# Designing a minibinder against an AraC family regulator

The target is an AraC family transcriptional regulator from Capnocytophaga, possibly a single domain of it.

Target sequence: MPNADLDLILRKEVEKIFGKSVKDKPDSELLSDRISEEIREQISSQTIRRFWKLIQNGSNISPQTKDIFCRYIGFNDFKAFAENVQNNRVNTYDFSFLGNWQTISKYDKPL

Starting binder sequence: SAEEIVRLAEEQAKKAKDKEEVKNGLYKFRRIVPRNYEARGLFDLFRKALKRVSKIFFKRLDEVLAAQ

The two are predicted to dock like this:
Amino acid sequence: MPNADLDLILRKEVEKIFGKSVKDKPDSELLSDRISEEIREQISSQTIRRFWKLIQNGSNISPQTKDIFCRYIGFNDFKAFAENVQNNRVNTYDFSFLGNWQTISKYDKPL
Amino acid sequence: SAEEIVRLAEEQAKKAKDKEEVKNGLYKFRRIVPRNYEARGLFDLFRKALKRVSKIFFKRLDEVLAAQ
């Protein structure tokens, strides 16, 4: 799957956890604070604006930055995220939780 | 329920013995947010639970790092 498609999916998944679209500088600042608070990782609001294409001359985003976005949505790194997307194209749930997490599984519905 | 998610996070955090296990546990819990939920109120409830989960796992991380 092309990286541009994976980047789009990653933005959408981050916005789901964040709870809103990232449309401007205040959104980017809030997301930066949420990432620091929730997973203790640092991404500047300017880097977020580059990834969300809110500024015109955005350079490429480092692999380390993409790893941080992936951790925010529950993956160890971008490789794990990309493999999950390819293996579960319409389903984002991790089936390894079902055996020991049966009471949670009723909230893990397919897309 | 959201409270079940928090209770399970407390159980799993106790089992994590090193930095990698703590981080892997935290990321697993962040994956269980239902992405196809259309009811926004339910989504906010699970999002609040994820914040509580983060605090649980980072408390455990701090304990593990202090023991190094």

All structures and outcomes here are computer predictions, and none has been confirmed by experiment.

## Step 1: Arg31

What does lysine do in place of the binder's Arg31?

Result: The modelled interface deteriorates sharply relative to the parent (the best design so far), which is kept. Arg31, in the second helix, hydrogen-bonds to the backbone of target Gly74 and rests against Gly74 and Phe75. With lysine, the binder has no reliable placement. The charge is unchanged, so arginine's flat guanidinium group probably matters.

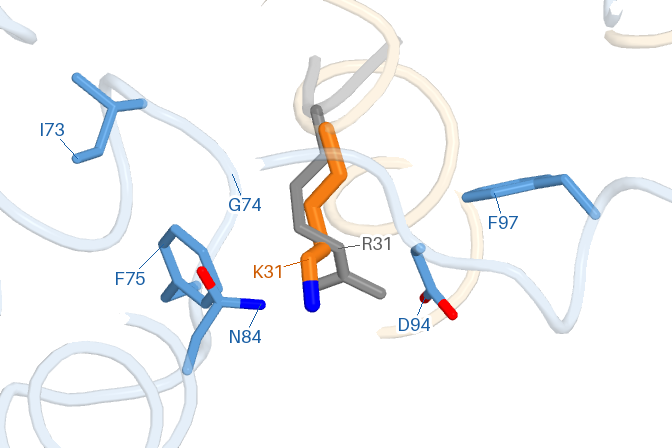
Lysine in place of Arg31 near target Gly74 and Phe75, with the old side chain gray, the new one orange and target residues blue. Each close-up shows one of several predicted models, with close polar atoms joined by dashes; the description keeps to bonds found in a majority of the models.

## Step 2: Phe46

How does methionine fare in place of the binder's Phe46?

Result: It brings a predicted gain and becomes the parent. This third-helix position trades target Tyr107 for Ile17 as the binder shifts. Binder Leu26 now meets target Ile39 and binder Phe43 meets target Phe18, while binder Ile5 and Ile32 leave target Ile104. A flexible nonpolar chain may fit Ile17 well, though the repositioning could matter as much.

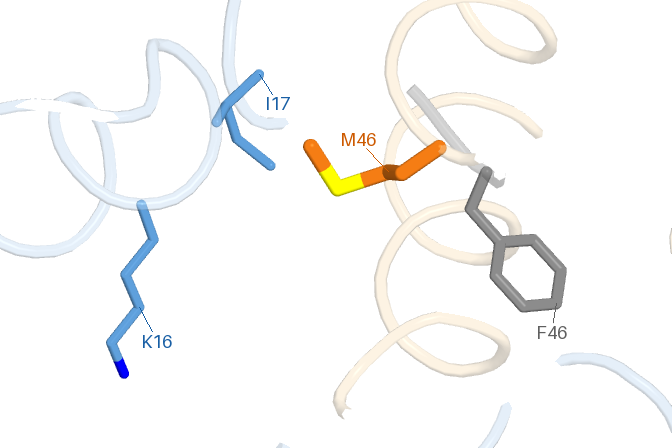
Methionine in place of Phe46, with target Lys16 and Ile17.

## Step 3: Glu21

What follows from tryptophan in place of the binder's Glu21?

Result: The variant ranks far lower and is dropped. Glu21, early in the second helix, has no lasting contact with the target, yet tryptophan leaves the binding arrangement uncertain. The contacts do not explain this.

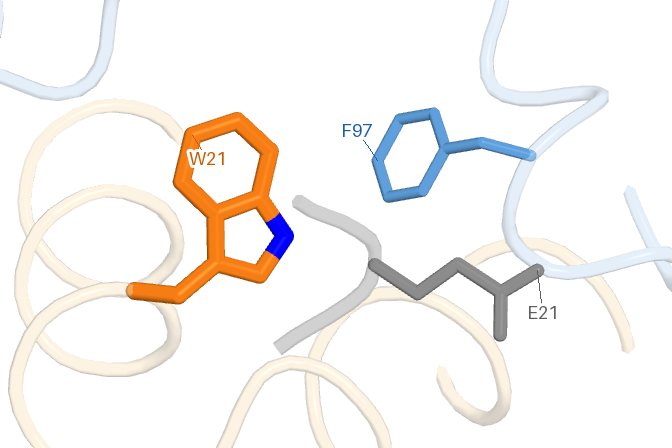
Tryptophan in place of Glu21, with target Phe97.

## Step 4: Arg30

What is the effect of methionine in place of the binder's Arg30?

Result: A large predicted loss leaves the parent standing. From the second helix, Arg30 forms a salt bridge with target Glu38, hydrogen-bonds to the backbone of Tyr72 and lies against Glu38, Ile39 and Tyr72. The variant finds no dependable position. Methionine can mimic arginine's nonpolar stem but supplies neither charge nor a side-chain hydrogen-bond donor, a likely cause.

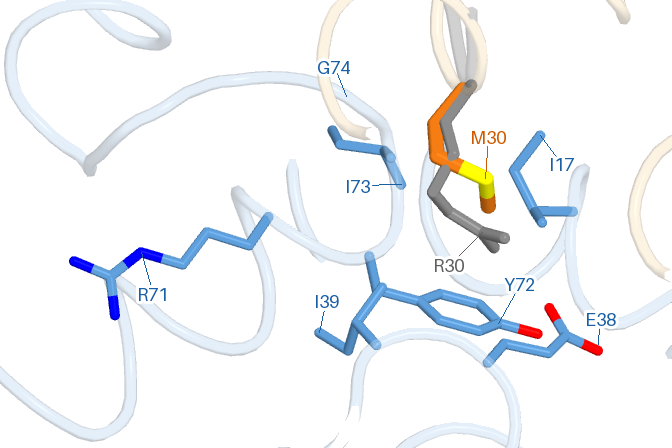
Methionine in place of Arg30, with target Glu38, Ile39 and Tyr72.

## Step 5: Asp62

How does the design respond to leucine in place of its Asp62?

Result: It comes out far behind in the prediction and is discarded. Asp62, late in the third helix, pairs with target Arg40. Leucine cannot form that salt bridge, and the binder's position becomes unclear, suggesting that the charge pair helps anchor this end of the helix.

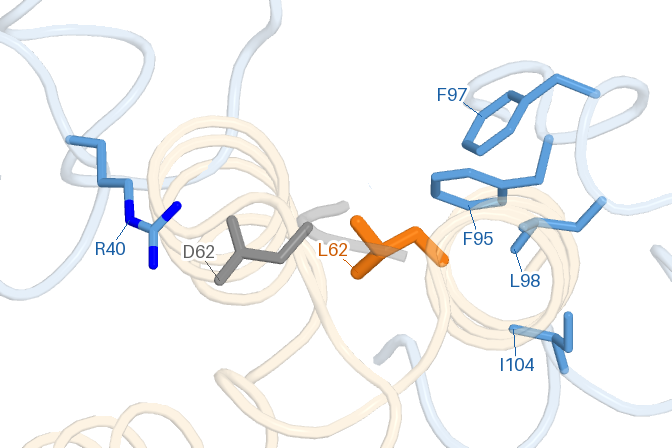
Leucine in place of Asp62, with target residues including Arg40.

## Step 6: Arg30

What happens with glutamine in place of the binder's Arg30?

Result: This is expected to hurt badly, so arginine stays. No trustworthy complex emerges. Glutamine can donate hydrogen bonds, but it is shorter and neutral, and probably cannot both reach the backbone of target Tyr72 and replace the salt bridge to target Glu38.

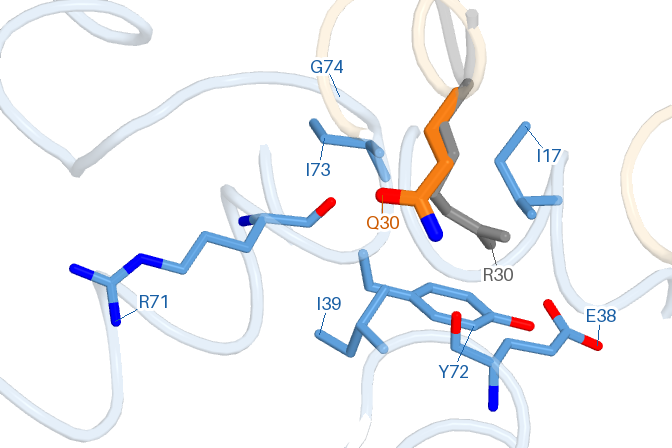
Glutamine in place of Arg30, with target Glu38, Ile39 and Tyr72.

## Step 7: Gln12, Gly25 and Arg30

What comes of giving the binder valine in place of Gln12, glutamate in place of Gly25 and lysine in place of Arg30?

Result: The modelled interface deteriorates greatly, and the set is rejected. In the parent, first-helix Gln12 touches target Leu98, while second-helix Gly25 has no regular partner. The variant cannot be placed with confidence. Lysine keeps Arg30's charge but may not bridge target Glu38 and Tyr72 as a guanidinium does; the other substitutions could also be responsible.

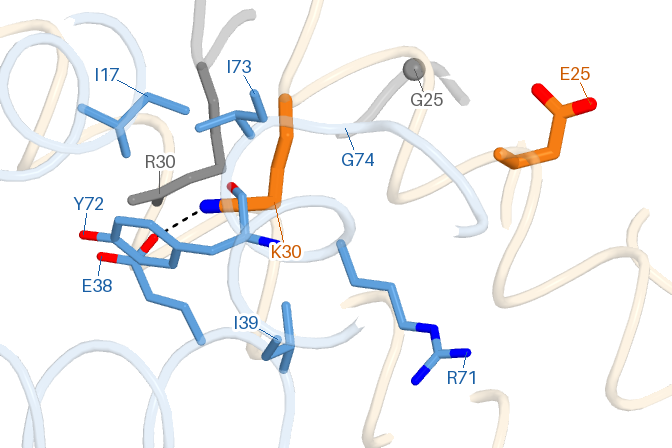
Lysine in place of Arg30 and glutamate in place of Gly25, with target Glu38, Ile39 and Tyr72.

## Step 8: Leu8, Arg31 and Arg35

How does the binder do with lysine in place of Leu8 and glutamine in place of both Arg31 and Arg35?

Result: It ranks much lower, and the parent remains. First-helix Leu8 has no stable target contact in the parent. Arg31 engages target Gly74, Phe75 and Tyr93, while Arg35, a turn further along, bonds to the backbone of target Lys109 and rests on Lys109 and Pro110. The variant's placement is unresolved. Losing Arg31 is a plausible cause given step 1, but is not isolated here.

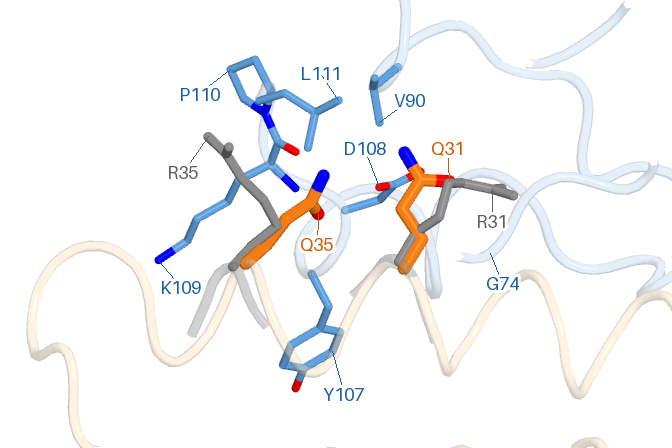
Glutamine in place of Arg31 and Arg35, with target Gly74, Lys109 and Pro110.

## Step 9: Glu38

What does methionine do in place of the binder's own Glu38?

Result: The modelled interface improves, and the substitution is carried forward. Neither side chain, at the end of the second helix, touches the target consistently in this comparison. The substitution removes a negative charge, but the contacts offer no explanation for the gain.

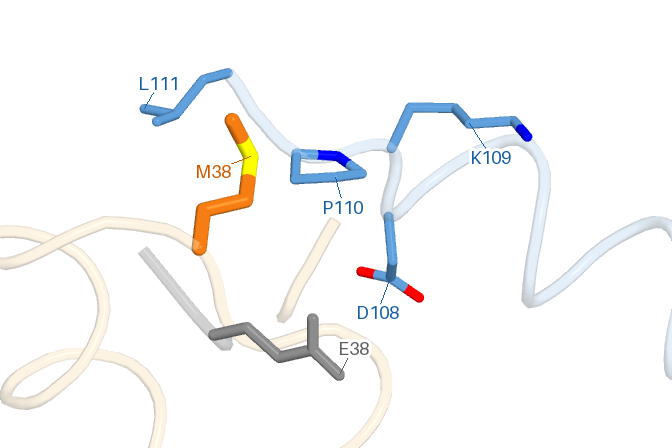
Methionine in place of binder Glu38, with target Asp108, Lys109, Pro110 and Leu111.

## Step 10: Lys14

How does alanine fare in place of the binder's Lys14?

Result: The prediction is essentially unchanged, and the parent is retained. Neither residue at this first-helix position holds a contact with the target. Alanine also suits helices, which may explain why it is tolerated.

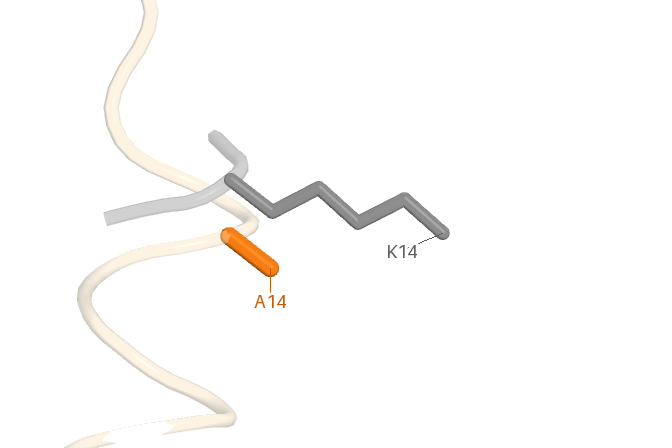
Alanine in place of Lys14, with no target residue near enough to draw.

## Step 11: Lys19, Pro34 and Phe43

What follows when the binder has proline in place of Lys19, isoleucine in place of Pro34 and lysine in place of Phe43?

Result: The combination comes out ahead in the prediction and becomes the parent. In the second helix, position 19 has no lasting target contact either way, while Ile34 keeps proline's contact with target Ile17 and adds Ile73. In the third, Lys43 gives up phenylalanine's contacts with target Phe18 and Gly19.

Binder Tyr27 leaves target Gly74 and gains a hydrogen bond to Glu41. Binder Arg31 moves its backbone hydrogen bond from target Gly74 to Ile73, and binder Ser54 stops pressing against target Glu38. Fuller nonpolar packing by Ile34 may help, but no substitution can be credited alone.

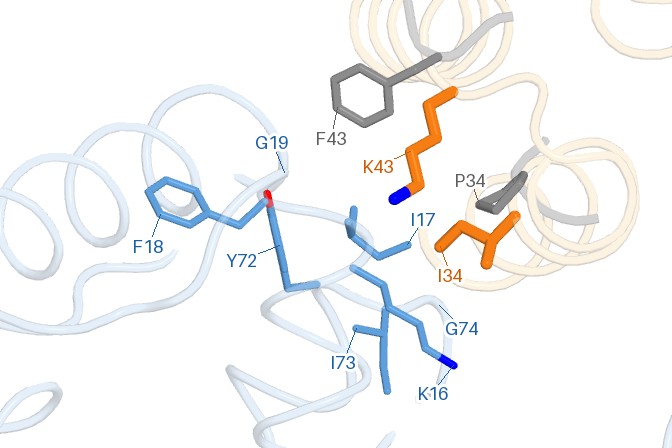
Isoleucine in place of Pro34 and lysine in place of Phe43, with target Ile17, Phe18, Gly19 and Ile73.

## Step 12: Tyr27

What is the effect of serine in place of the binder's Tyr27?

Result: There is a predicted loss, so tyrosine stays. From the second helix, Tyr27 hydrogen-bonds to target Glu41 and lies against Arg71 and Asn76; serine keeps only Asn76. The binder shifts, bringing its Asn24 onto target Asn76 and taking its Met46 off target Ile17. Serine has a hydroxyl too, but apparently lacks the reach and surface of the ring.

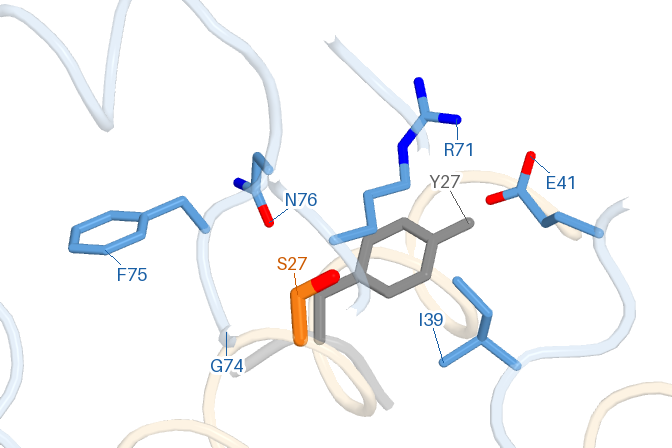
Serine in place of Tyr27, with target Glu41, Arg71 and Asn76.

## Step 13: Arg47

What happens with aspartate in place of the binder's Arg47?

Result: It ranks about level with the parent, which is kept. Third-helix Arg47 hydrogen-bonds to the backbone of target Ile17 but sits near the similarly charged target Arg34. Aspartate only grazes Ile17, and as the binder shifts, its Lys43 takes over the backbone bond. That replacement, along with relief of repulsion, may offset the loss of arginine.

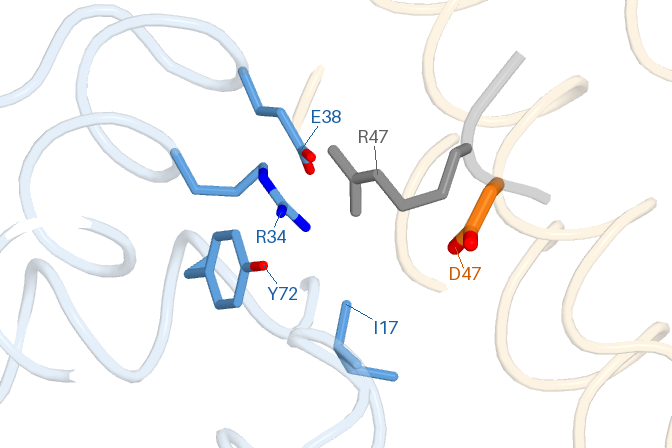
Aspartate in place of Arg47, with target Ile17 and Arg34.

## Step 14: Ala2, Lys28 and Ile32

How does the binder respond to asparagine in place of Ala2, aspartate in place of Lys28 and methionine in place of Ile32?

Result: These substitutions are expected to hurt and are not adopted. First-helix position 2 stays clear of the target. Lys28 and Ile32, a turn apart on the second helix, both rest on target Phe97, whereas Asp28 merely brushes target Asn76 and Met32 target Trp101. Binder Arg31's hydrogen bond returns from target Ile73 to Gly74. Uncovering Phe97 may be the cost, though the effects cannot be separated.

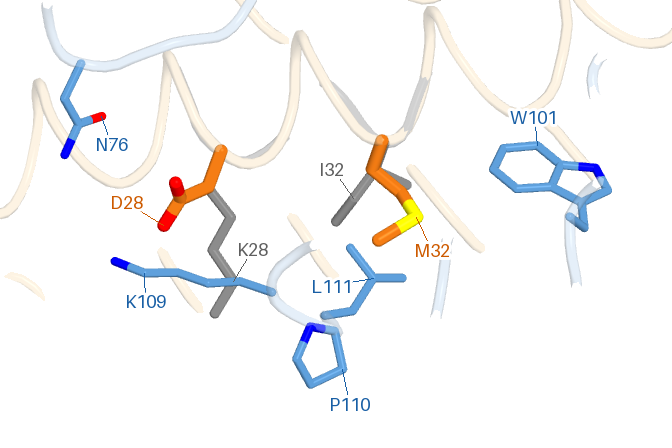
Methionine in place of Ile32 and aspartate in place of Lys28, with target residues including Asn76 and Trp101.

## Step 15: Leu26, Tyr27 and Lys51

What comes of giving the binder valine in place of Leu26, glutamine in place of Tyr27 and tyrosine in place of Lys51?

Result: The predicted loss is large, and the parent stands. Leu26 sits against target Ile39, while the shorter valine only skims Ile39 and Glu38. Gln27 touches target Arg71 and bonds to its backbone, but loses Glu41 and Asn76. Third-helix Tyr51 meets target Glu37 more fully than lysine does.

The binder shifts: its Ser54 settles against target Glu38, its Arg47 leaves target Arg34, and its Arg31 loses target Ile73 and Phe75. Weakened second-helix contacts probably outweigh the additions, consistent with step 12, though no single cause is established.

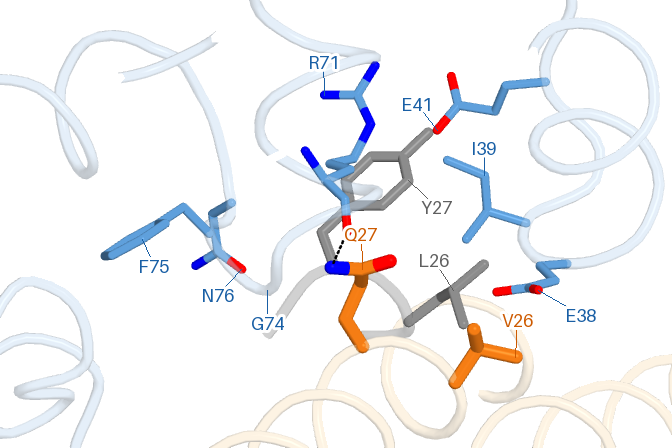
Glutamine in place of Tyr27 and valine in place of Leu26, with target Ile39, Glu41, Arg71 and Asn76.

## Step 16: Phe58

What does lysine do in place of the binder's Phe58?

Result: The variant falls far behind in the prediction and is set aside. From the third helix, Phe58 covers target Glu38, Ile39 and Arg40; with lysine, no convincing arrangement is found. The ring's broad nonpolar face seems important, and a positive charge near Arg40 may add to the cost.

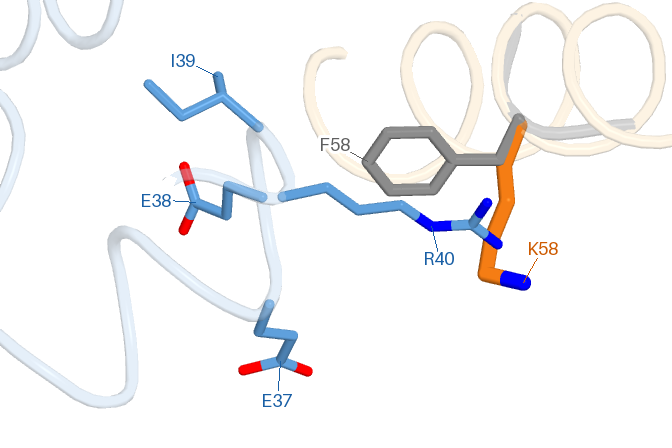
Lysine in place of Phe58, with target Glu38, Ile39 and Arg40.

## Step 17: Leu50

How does lysine fare in place of the binder's Leu50?

Result: The modelled interface deteriorates, so leucine is retained. Leu50, midway along the third helix, lightly touches target Ile17. Lysine instead forms a salt bridge with target Glu38, and the binder shifts. The new pair may not repay the loss of a nonpolar side chain, especially as binder Arg30 already engages that glutamate.

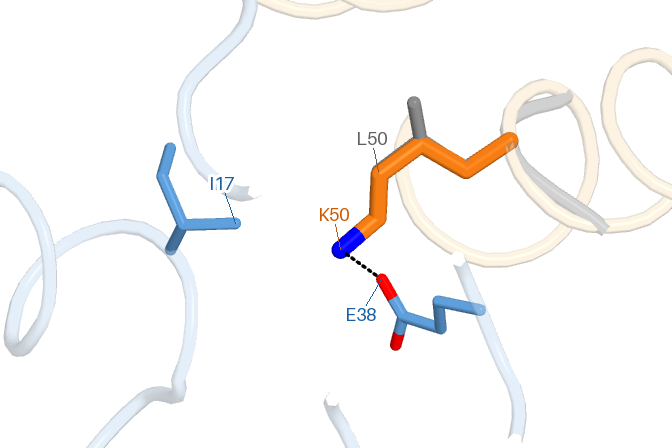
Lysine in place of Leu50, with target Ile17 and Glu38.

## Step 18: Arg30

What follows from alanine in place of the binder's Arg30?

Result: The design ranks far lower and is rejected. Its position on the target is left undetermined. A methyl group cannot reproduce the salt bridge to target Glu38, the bond to Tyr72's backbone or the packing against Ile39. Every replacement tried here points to a need for arginine's combination of length, charge and hydrogen bonding.

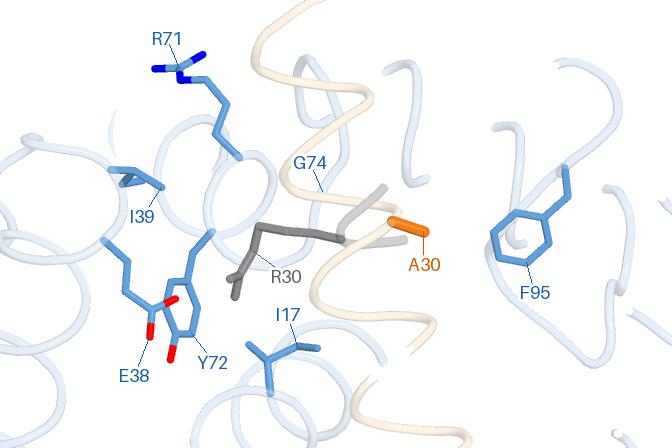
Alanine in place of Arg30, with target Glu38, Ile39 and Tyr72.

## Step 19: Ile34, Leu50 and Phe58

How does the binder do with valine in place of Ile34, alanine in place of Leu50 and asparagine in place of Phe58?

Result: The set is expected to hurt severely and is not kept. Val34 retains target Ile17 but loses Ile73, and Ala50 no longer reaches Ile17. Asn58 bonds to the backbones of target Glu37 and Glu38 and touches Arg40, but gives up Ile39.

As the binder shifts, its Ser54 meets target Glu38, its Arg31 loses the bond to target Ile73, and its Arg47 moves away from target Arg34. The new hydrogen bonds appear not to compensate for reduced nonpolar packing, although the blame cannot be apportioned.

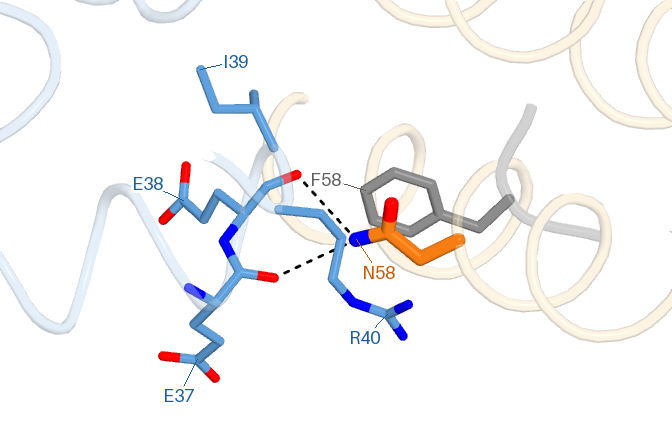
Asparagine in place of Phe58, with target Glu37, Glu38, Ile39 and Arg40.

## What does this target want from a binder?

The best design comes from step 11 and ranks far above the start, with a confidently predicted interface. It carries Pro19, Ile34, Met38, Lys43 and Met46; in its final model, Met38 rests against target Lys16.

Final binder sequence: SAEEIVRLAEEQAKKAKDPEEVKNGLYKFRRIVIRNYMARGLKDLMRKALKRVSKIFFKRLDEVLAAQ

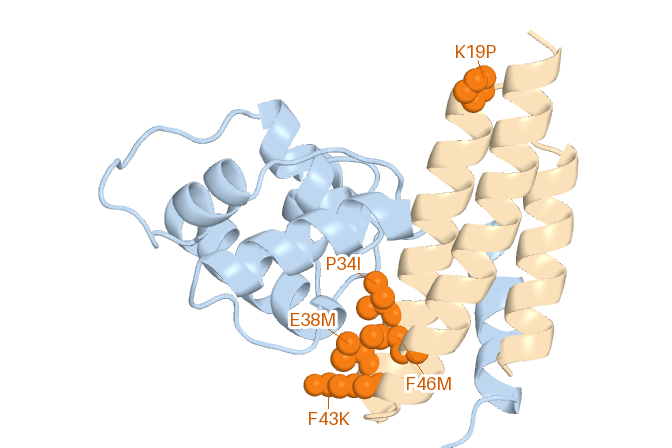
The final complex, with the target pale blue, the binder pale orange and side chains that differ from the start as orange spheres.

The predictions favor an interface carried by the binder's second and third helices. They favor arginine at binder position 30, linking target Glu38 and Tyr72, and at 31, against target Ile73 to Phe75. Tyrosine suits position 27, reaching target Glu41 across Arg71 and Asn76. Phenylalanine at 58 covers target Glu38 to Arg40, with aspartate at 62 pairing with Arg40.

Methionine is favored at binder position 46, beside target Ile17, and at 38 for less clear reasons, while leucine is preferred to lysine at 50. Support for binder Ile34 on target Ile17 and Ile73, Leu26 on target Ile39, and Lys28 and Ile32 on target Phe97 comes only from combined substitutions. Binder positions 14 and 47 tolerate the alternatives tried.

The predictions argue against replacing Arg30 or Arg31, even with lysine, removing the charge at 62, or putting tryptophan at 21. They also disfavor trading the binder's aromatic and nonpolar contacts for polar ones, even when a new hydrogen bond or salt bridge appears.